Shaping a minibinder against a Paenibacillus HPt domain

A histidine on a helix is the signature residue of this site. The target is an HPt domain-containing protein from Paenibacillus, and the binder is an 84-residue helical minibinder. All structures and binding effects described here come from computation, not measurement.

Target sequence: MSKADRYQQIIQQTRIRFLADASLKMQDLQHRFEDYDHGRLSADHRTLPDAIHRHAHAIKGLALTLSYEGIDHICEEILNFILYQPDHVWTAEDIQYLRQMVTTLDGLLTEASSTQA

Starting binder: SVEVKQELEREILDLEQELAGIFEAVGPEPKHQKMLTGLKDMIDQMKELVSDNEFGAAAKLMSIYKAARIVFLMKVEEEREAAN

In silico complex, binder last:
């Protein structure tokens, strides 16, 4: 096996693991949005933005290294929006904006998974 | 359990020291620094997982991190060879 072939194997295996893990994160966020929509979240409601922050941060940490520039960009937008909410009084409008960005991220992850297969 | 936690903590510290050396060795190119910051963030995530006793998740993230570090170093090497 050539050096170039070994390098491509490492990249492909890393991408597969990254995308599989990111897919599980998107499923977790989907469940949390469903809980929010049906009034099942706690009174402080910070669990949803906190989960979005954790997952976007985790995905962003590797996206650029794996050449997923679009995924890196949308993760950065999500994190910047959450960071610029001091005191974290989350309105329904803020949550819908987060939902739009997470939906965009999920779409990019789904597209990336399709091209890896 | 305490033994698993301590071993993971030791391994994470070793990875962190190695990454610090990589930061010192890699040039100031903004794209490289952004990728290195991402790897640093993964180490911080491992620390949080171990602190929360999520050892399986920490070990999984560690495996991904080690592979990602190889990919990063190969990108830097490829760019250096292209500049020659």
């Amino acid at each position: 096996m050539s050096k170039a072939d070994r390098y491509q194997q490492i990249i492909q295996q890393t991408r597969i693991r990254f995308l599989a893990d990111a897919s599980l994160k998107m499923q977790d966020l989907q469940h949390r949005f469903e809980d929010y929509d049906h009034g099942r979240l706690s009174a402080d409601h910070r669990t949803l933005p906190d989960a979005i922050h954790r997952h976007a941060h985790a995905i962003k940490g590797l996206a650029l290294t794996l050449s997923y520039e679009g995924i890196d960009h949308i993760c950065e937008e999500i994190l910047n929006f959450i960071l610029y909410q001091p005191d974290h009084v989350w309105t329904a409008e803020d949550i819908q904006y987060l939902r739009q960005m997470v939906t965009t991220l999920d779409g990019l992850l789904t597209e990336a998974s399709s091209t890896q297969a | 359990s305490v033994e698993v936690k301590q071993e993971l903590e030791r391994e994470i510290l070793d990875l962190e020291q190695e990454l610090a050396g990589i930061f010192e060795a890699v040039g100031p190119e903004p794209k490289h620094q952004k990728m290195l910051t991402g790897l640093k963030d993964m180490i911080d995530q491992m620390k949080e997982l171990v602190s929360d006793n999520e050892f399986g998740a920490a070990a999984k993230l560690m495996s991904i991190y080690k592979a990602a570090r190889i990919v990063f170093l190969m990108k830097v090497e490829e760019e250096r060879e292209a500049a020659n």

Binder helix 2 lies against that histidine, H57, and the target's A58, L62, L64 and T65, while helix 3 runs along the target from Y7 to D21. Each design mutates the running best, initially the starting binder, and is compared with it.

The mutation E78->L replaces a helix 3 glutamate that has no stable partner on the target. The predicted gain is large, and this design becomes the running best. The leucine rests against target Y7, probably offering the ring a better nonpolar surface. Binder K75 also gains a hydrogen bond to the target's T65 backbone, and binder E81 a salt bridge to target K3.

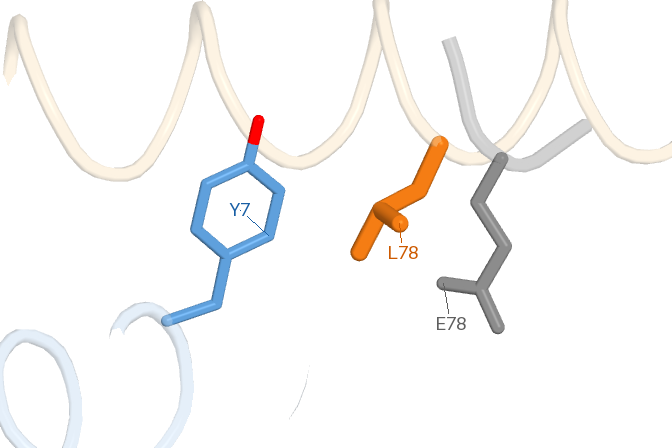
E78->L beside target Y7, with the old side chain gray, the new one orange and the target blue. In every panel, a dashed line is a polar contact in that particular model; the description keeps to bonds found in a majority of the models.

K75->E reverses the charge of that helix 3 lysine, which hydrogen-bonds to target S67 as well as T65. The design scores far below the running best. No reliable pose emerges, suggesting that this version of the interface depends on the lysine's bonds. Glutamate cannot donate to a backbone carbonyl.

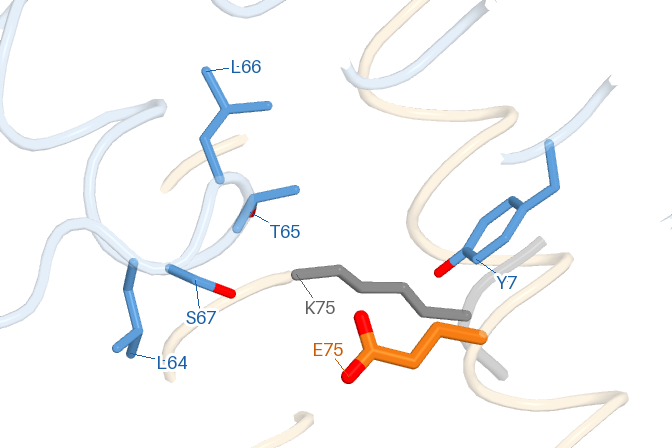
K75->E with target Y7, T65 and S67.

K5->Q/E81->A changes a helix 1 lysine with no lasting target contact and the glutamate paired with target K3. It comes out behind in the prediction. Alanine loses the salt bridge, a plausible cause, though neither mutation is tested alone.

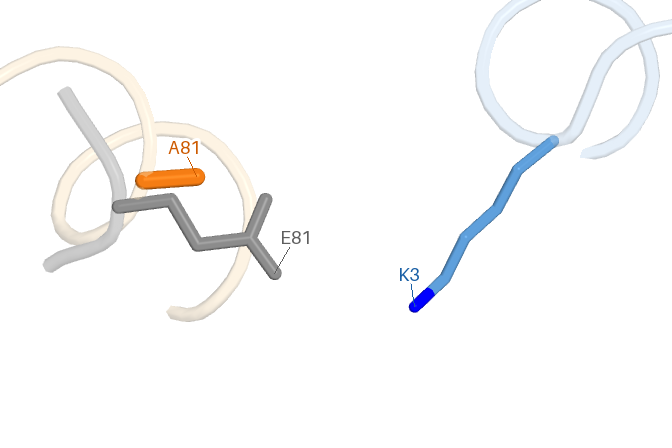
E81->A with target K3.

K75->I puts a branched hydrocarbon in place of the lysine bonded to target T65 and S67. It is predicted to be very damaging. Isoleucine only grazes target I11 and T65 and makes neither hydrogen bond, so the trouble in this background seems to go beyond introducing a negative charge.

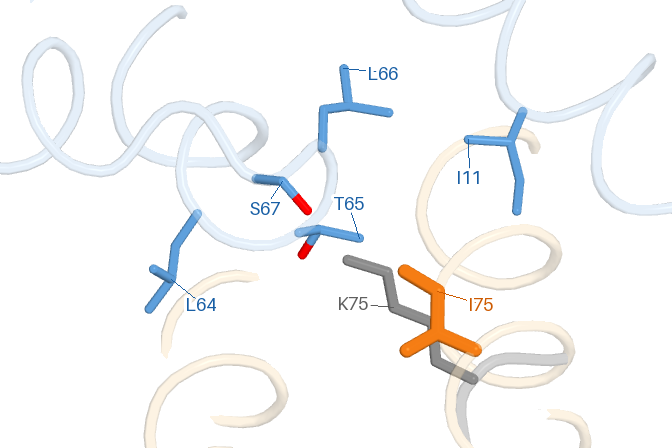
K75->I with target I11, T65 and S67.

E54->K/E77->D alters a loop glutamate without a steady partner and a helix 3 glutamate that brushes target K3. The result is a predicted loss. Binder D77 gains a salt bridge to target K3 and a hydrogen bond to Y7, but binder K54 sits near the target's R54. Repulsion between those positive charges may outweigh the new contacts.

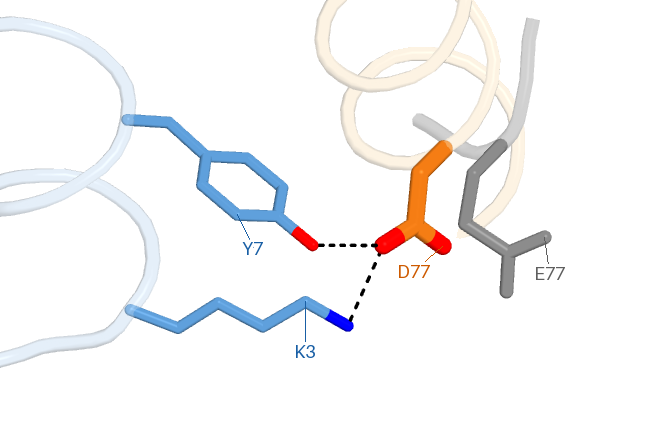
E77->D with target K3 and Y7.

M74->D/K75->E places two acids on helix 3, where methionine lay against target Y7 and lysine bonded to T65 and S67. The design falls far behind in the prediction. The binder adopts another pose, with its E75 paired to target K25 and its D74 just reaching H57. Losing packing and hydrogen bonds together probably undoes the original arrangement.

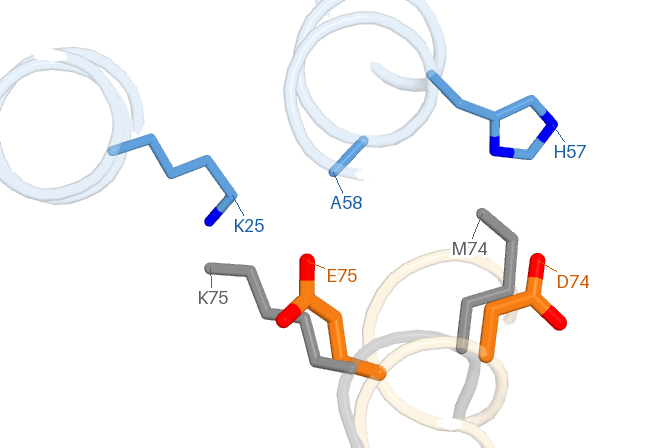
M74->D/K75->E with target K25, H57 and A58, the old binder overlaid on the new pose.

A67->V enlarges a helix 3 alanine that sits against target T14. It is predicted to be tolerated, with no real change, and is not kept. The pose shifts and valine meets target L62, while binder K34 loses its salt bridges, apparently an even trade.

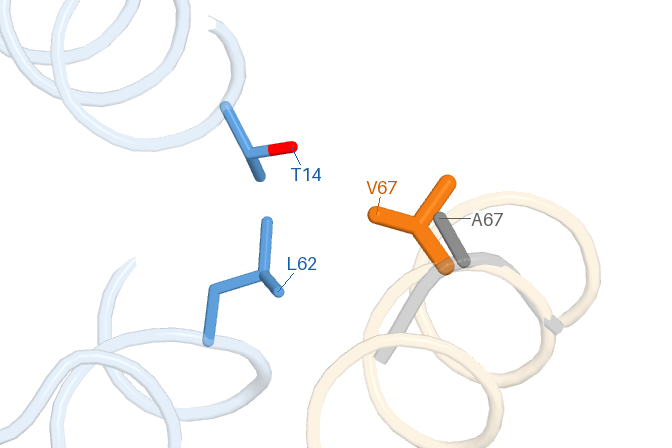
A67->V with target T14 and L62, the old binder overlaid on the new pose.

M42->A trims a helix 2 methionine that touches target L62. The design scores far above the running best and takes its place. Alanine contacts both G61 and L62 of the target, binder L39 forms a backbone-to-backbone hydrogen bond with G61, and binder Q45 bonds to H57. Because glycine has no side chain, a small residue opposite it likely lets the helices draw closer, which seems worth more than the salt bridges binder K34 gives up.

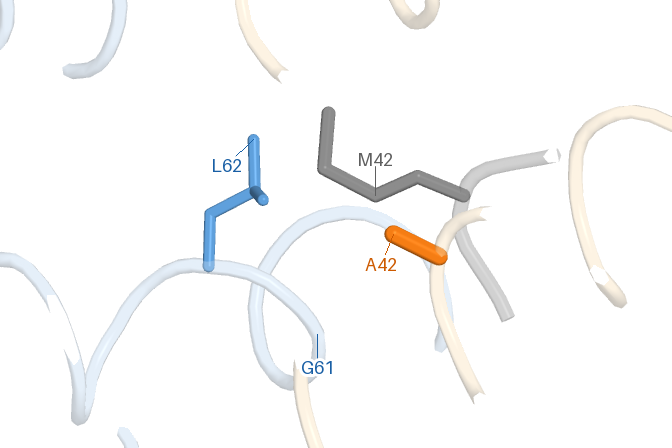
M42->A with target G61 and L62.

V71->K/M74->N makes two helix 3 residues polar. The valine sits among target Y7, I10, I11, T65 and L66, and the methionine covers R6, Y7 and I10. The predicted loss is large, and the binder finds no dependable pose. Burying a charge in this mostly nonpolar patch is a likely cause, although asparagine may contribute.

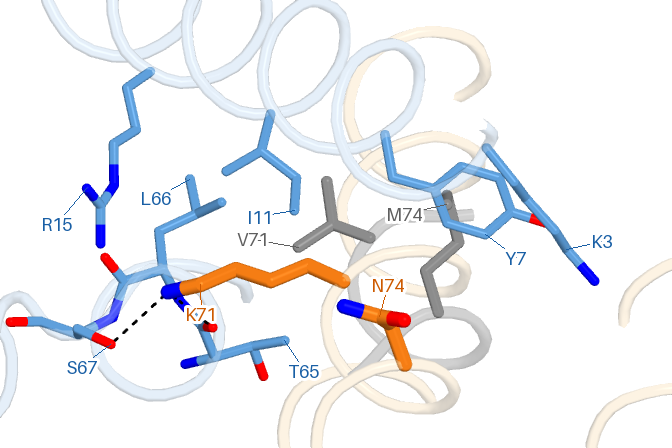
V71->K/M74->N with target Y7, I11, T65 and L66.

D52->W/L78->E replaces a helix 2 aspartate that bridges target R46 and R54, along with the leucine now touching target K3, A4 and Y7. It is predicted to be very harmful. Tryptophan leans on R46 without either salt bridge, and the glutamate has no stable contact. The earlier result at position 78 suggests that this reversal explains at least part of the loss.

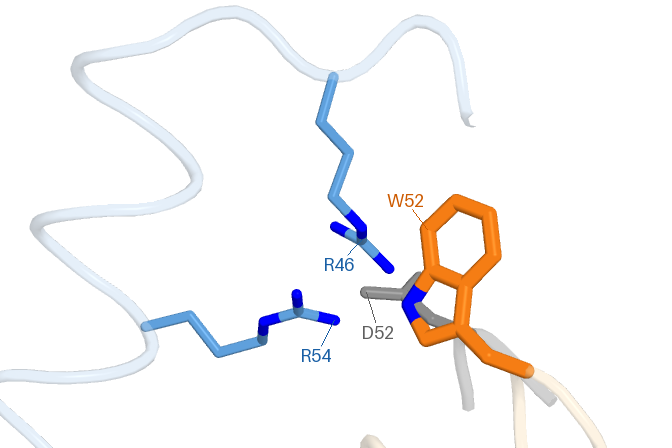
D52->W with target R46 and R54.

D41->M/L49->Y changes two helix 2 residues with only glancing contacts, the aspartate to target H57, K60 and G61, and the leucine to R54. The pair is predicted to be advantageous and joins the running best. Methionine lies against H57 and K60, with a backbone hydrogen bond to H57, while tyrosine lies against R54. Both plausibly improve packing, but their contributions cannot be separated.

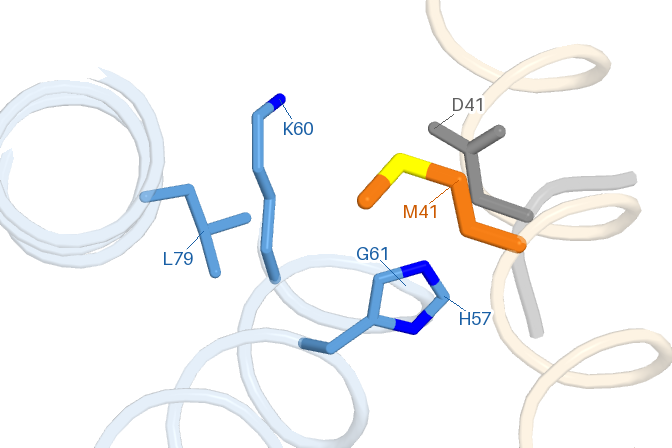
D41->M with target H57, K60, G61 and L79.

L39->P/E77->I changes the helix 2 leucine whose backbone bonds to target G61 and the glutamate now paired with target K3. The design scores far below the running best. Both interactions vanish, and binder M35 leaves target L64 and T65. Proline lacks an amide hydrogen and probably distorts the helix, and the lost salt bridge may add to the cost.

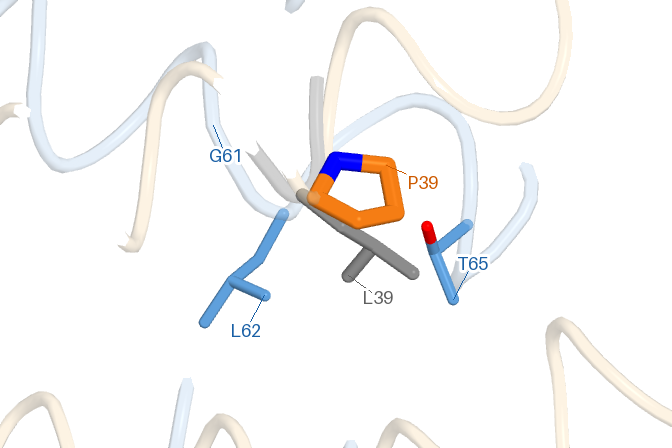
L39->P with target G61, L62 and T65.

V71->L lengthens the side chain nestled among target Y7, I10, I11, T65 and L66. The prediction is essentially unchanged, so valine stays. Leucine keeps Y7, I10 and I11 and exchanges T65 and L66 for T14, suggesting that the patch has room for either hydrocarbon.

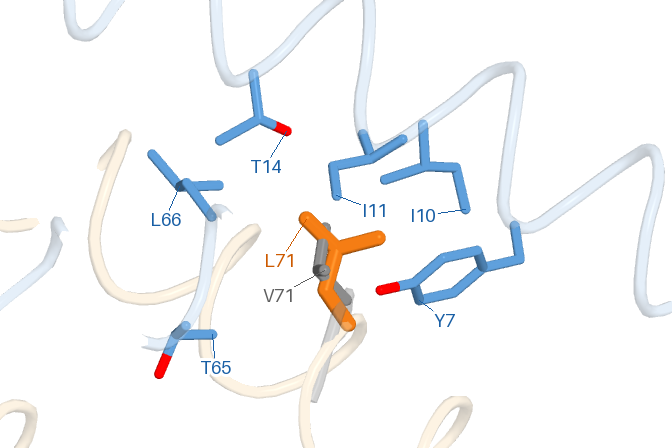
V71->L with target Y7, I10, I11, T14, T65 and L66.

E54->K/I64->Y alters the loop glutamate, which now bridges target R46 and R54, and a helix 3 isoleucine touching target R17, F18, D21 and L62. It comes out behind in the prediction. Lysine loses the bridges, and tyrosine retains R17 and D21 but loses the nonpolar F18 and L62. Either change could be responsible.

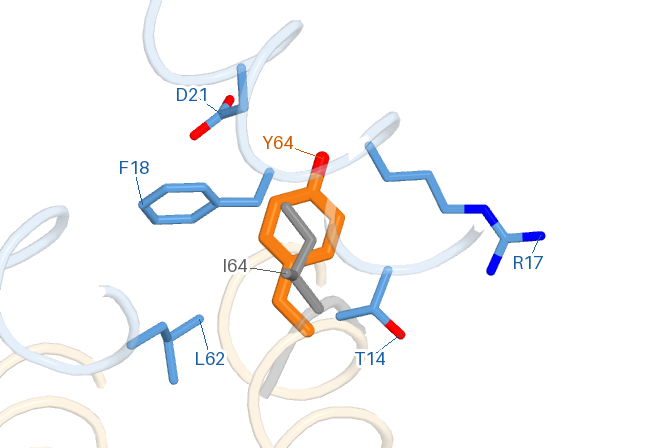
I64->Y with target R17, F18, D21 and L62.

K75->E returns in the current background, where the lysine touches target Y7 and still bonds to T65 and S67. This time it is predicted to be harmless, though it brings no gain and is not kept. Glutamate rests against Y7 and hydrogen-bonds to it. The improved helix 2 may now hold the pose well enough to make the lysine dispensable.

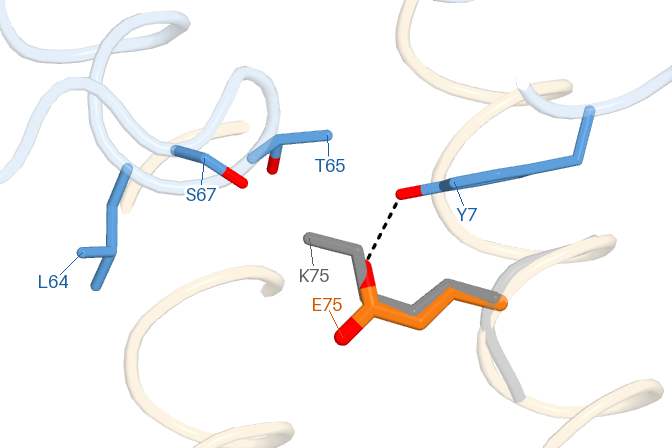
K75->E with target Y7, L64, T65 and S67.

M74->Q substitutes a polar side chain of similar length for the methionine covering target R6, Y7 and I10. The design scores about level with the running best, and methionine stays. Glutamine only skims those residues, so close packing here appears to contribute little.

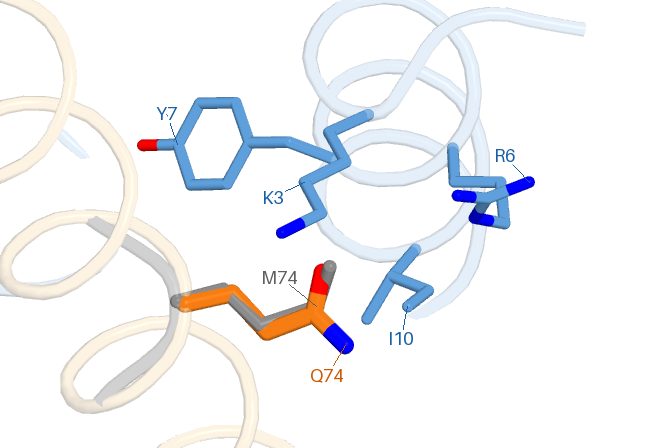
M74->Q with target K3, R6, Y7 and I10.

The best design overall carries D41->M/M42->A/L49->Y/E78->L and comes out far ahead of the start in the prediction.

Final binder: SVEVKQELEREILDLEQELAGIFEAVGPEPKHQKMLTGLKMAIDQMKEYVSDNEFGAAAKLMSIYKAARIVFLMKVELEREAAN

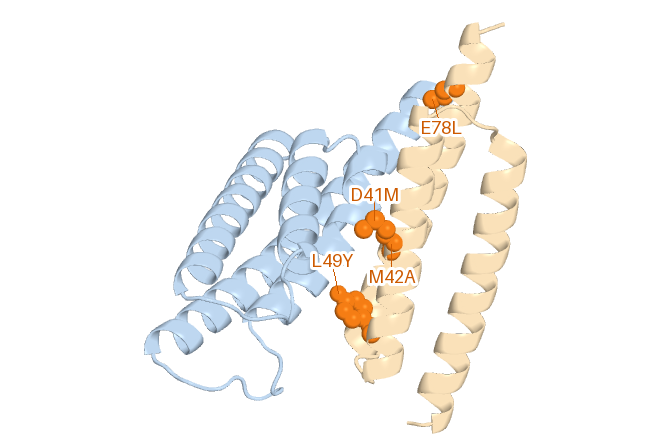
The final complex, with the target pale blue, the binder pale orange and side chains that differ from the start as orange spheres.

Against this target, the predictions favor two closely fitted helices. On binder helix 2, they favor a small residue at 42 opposite target G61 and L62, an intact backbone at 39, and methionine 41 with tyrosine 49, as a pair, against target H57 and R54. On helix 3, they favor leucine at 78 against target Y7, valine or leucine at 71, and probably isoleucine at 64. Binder acids at 52 and 54 complement target R46 and R54, as those at 77 and 81 do K3, though that evidence comes from combined mutations.

Binder positions 67 and 74 allow modest changes, and lysine is the safer choice at 75, where tolerance depends on the rest of the interface. The predictions argue against bulk at 42 and glutamate at 78 and, less directly, against proline at 39, a buried charge at 71 and a positive residue facing the target's R46 and R54.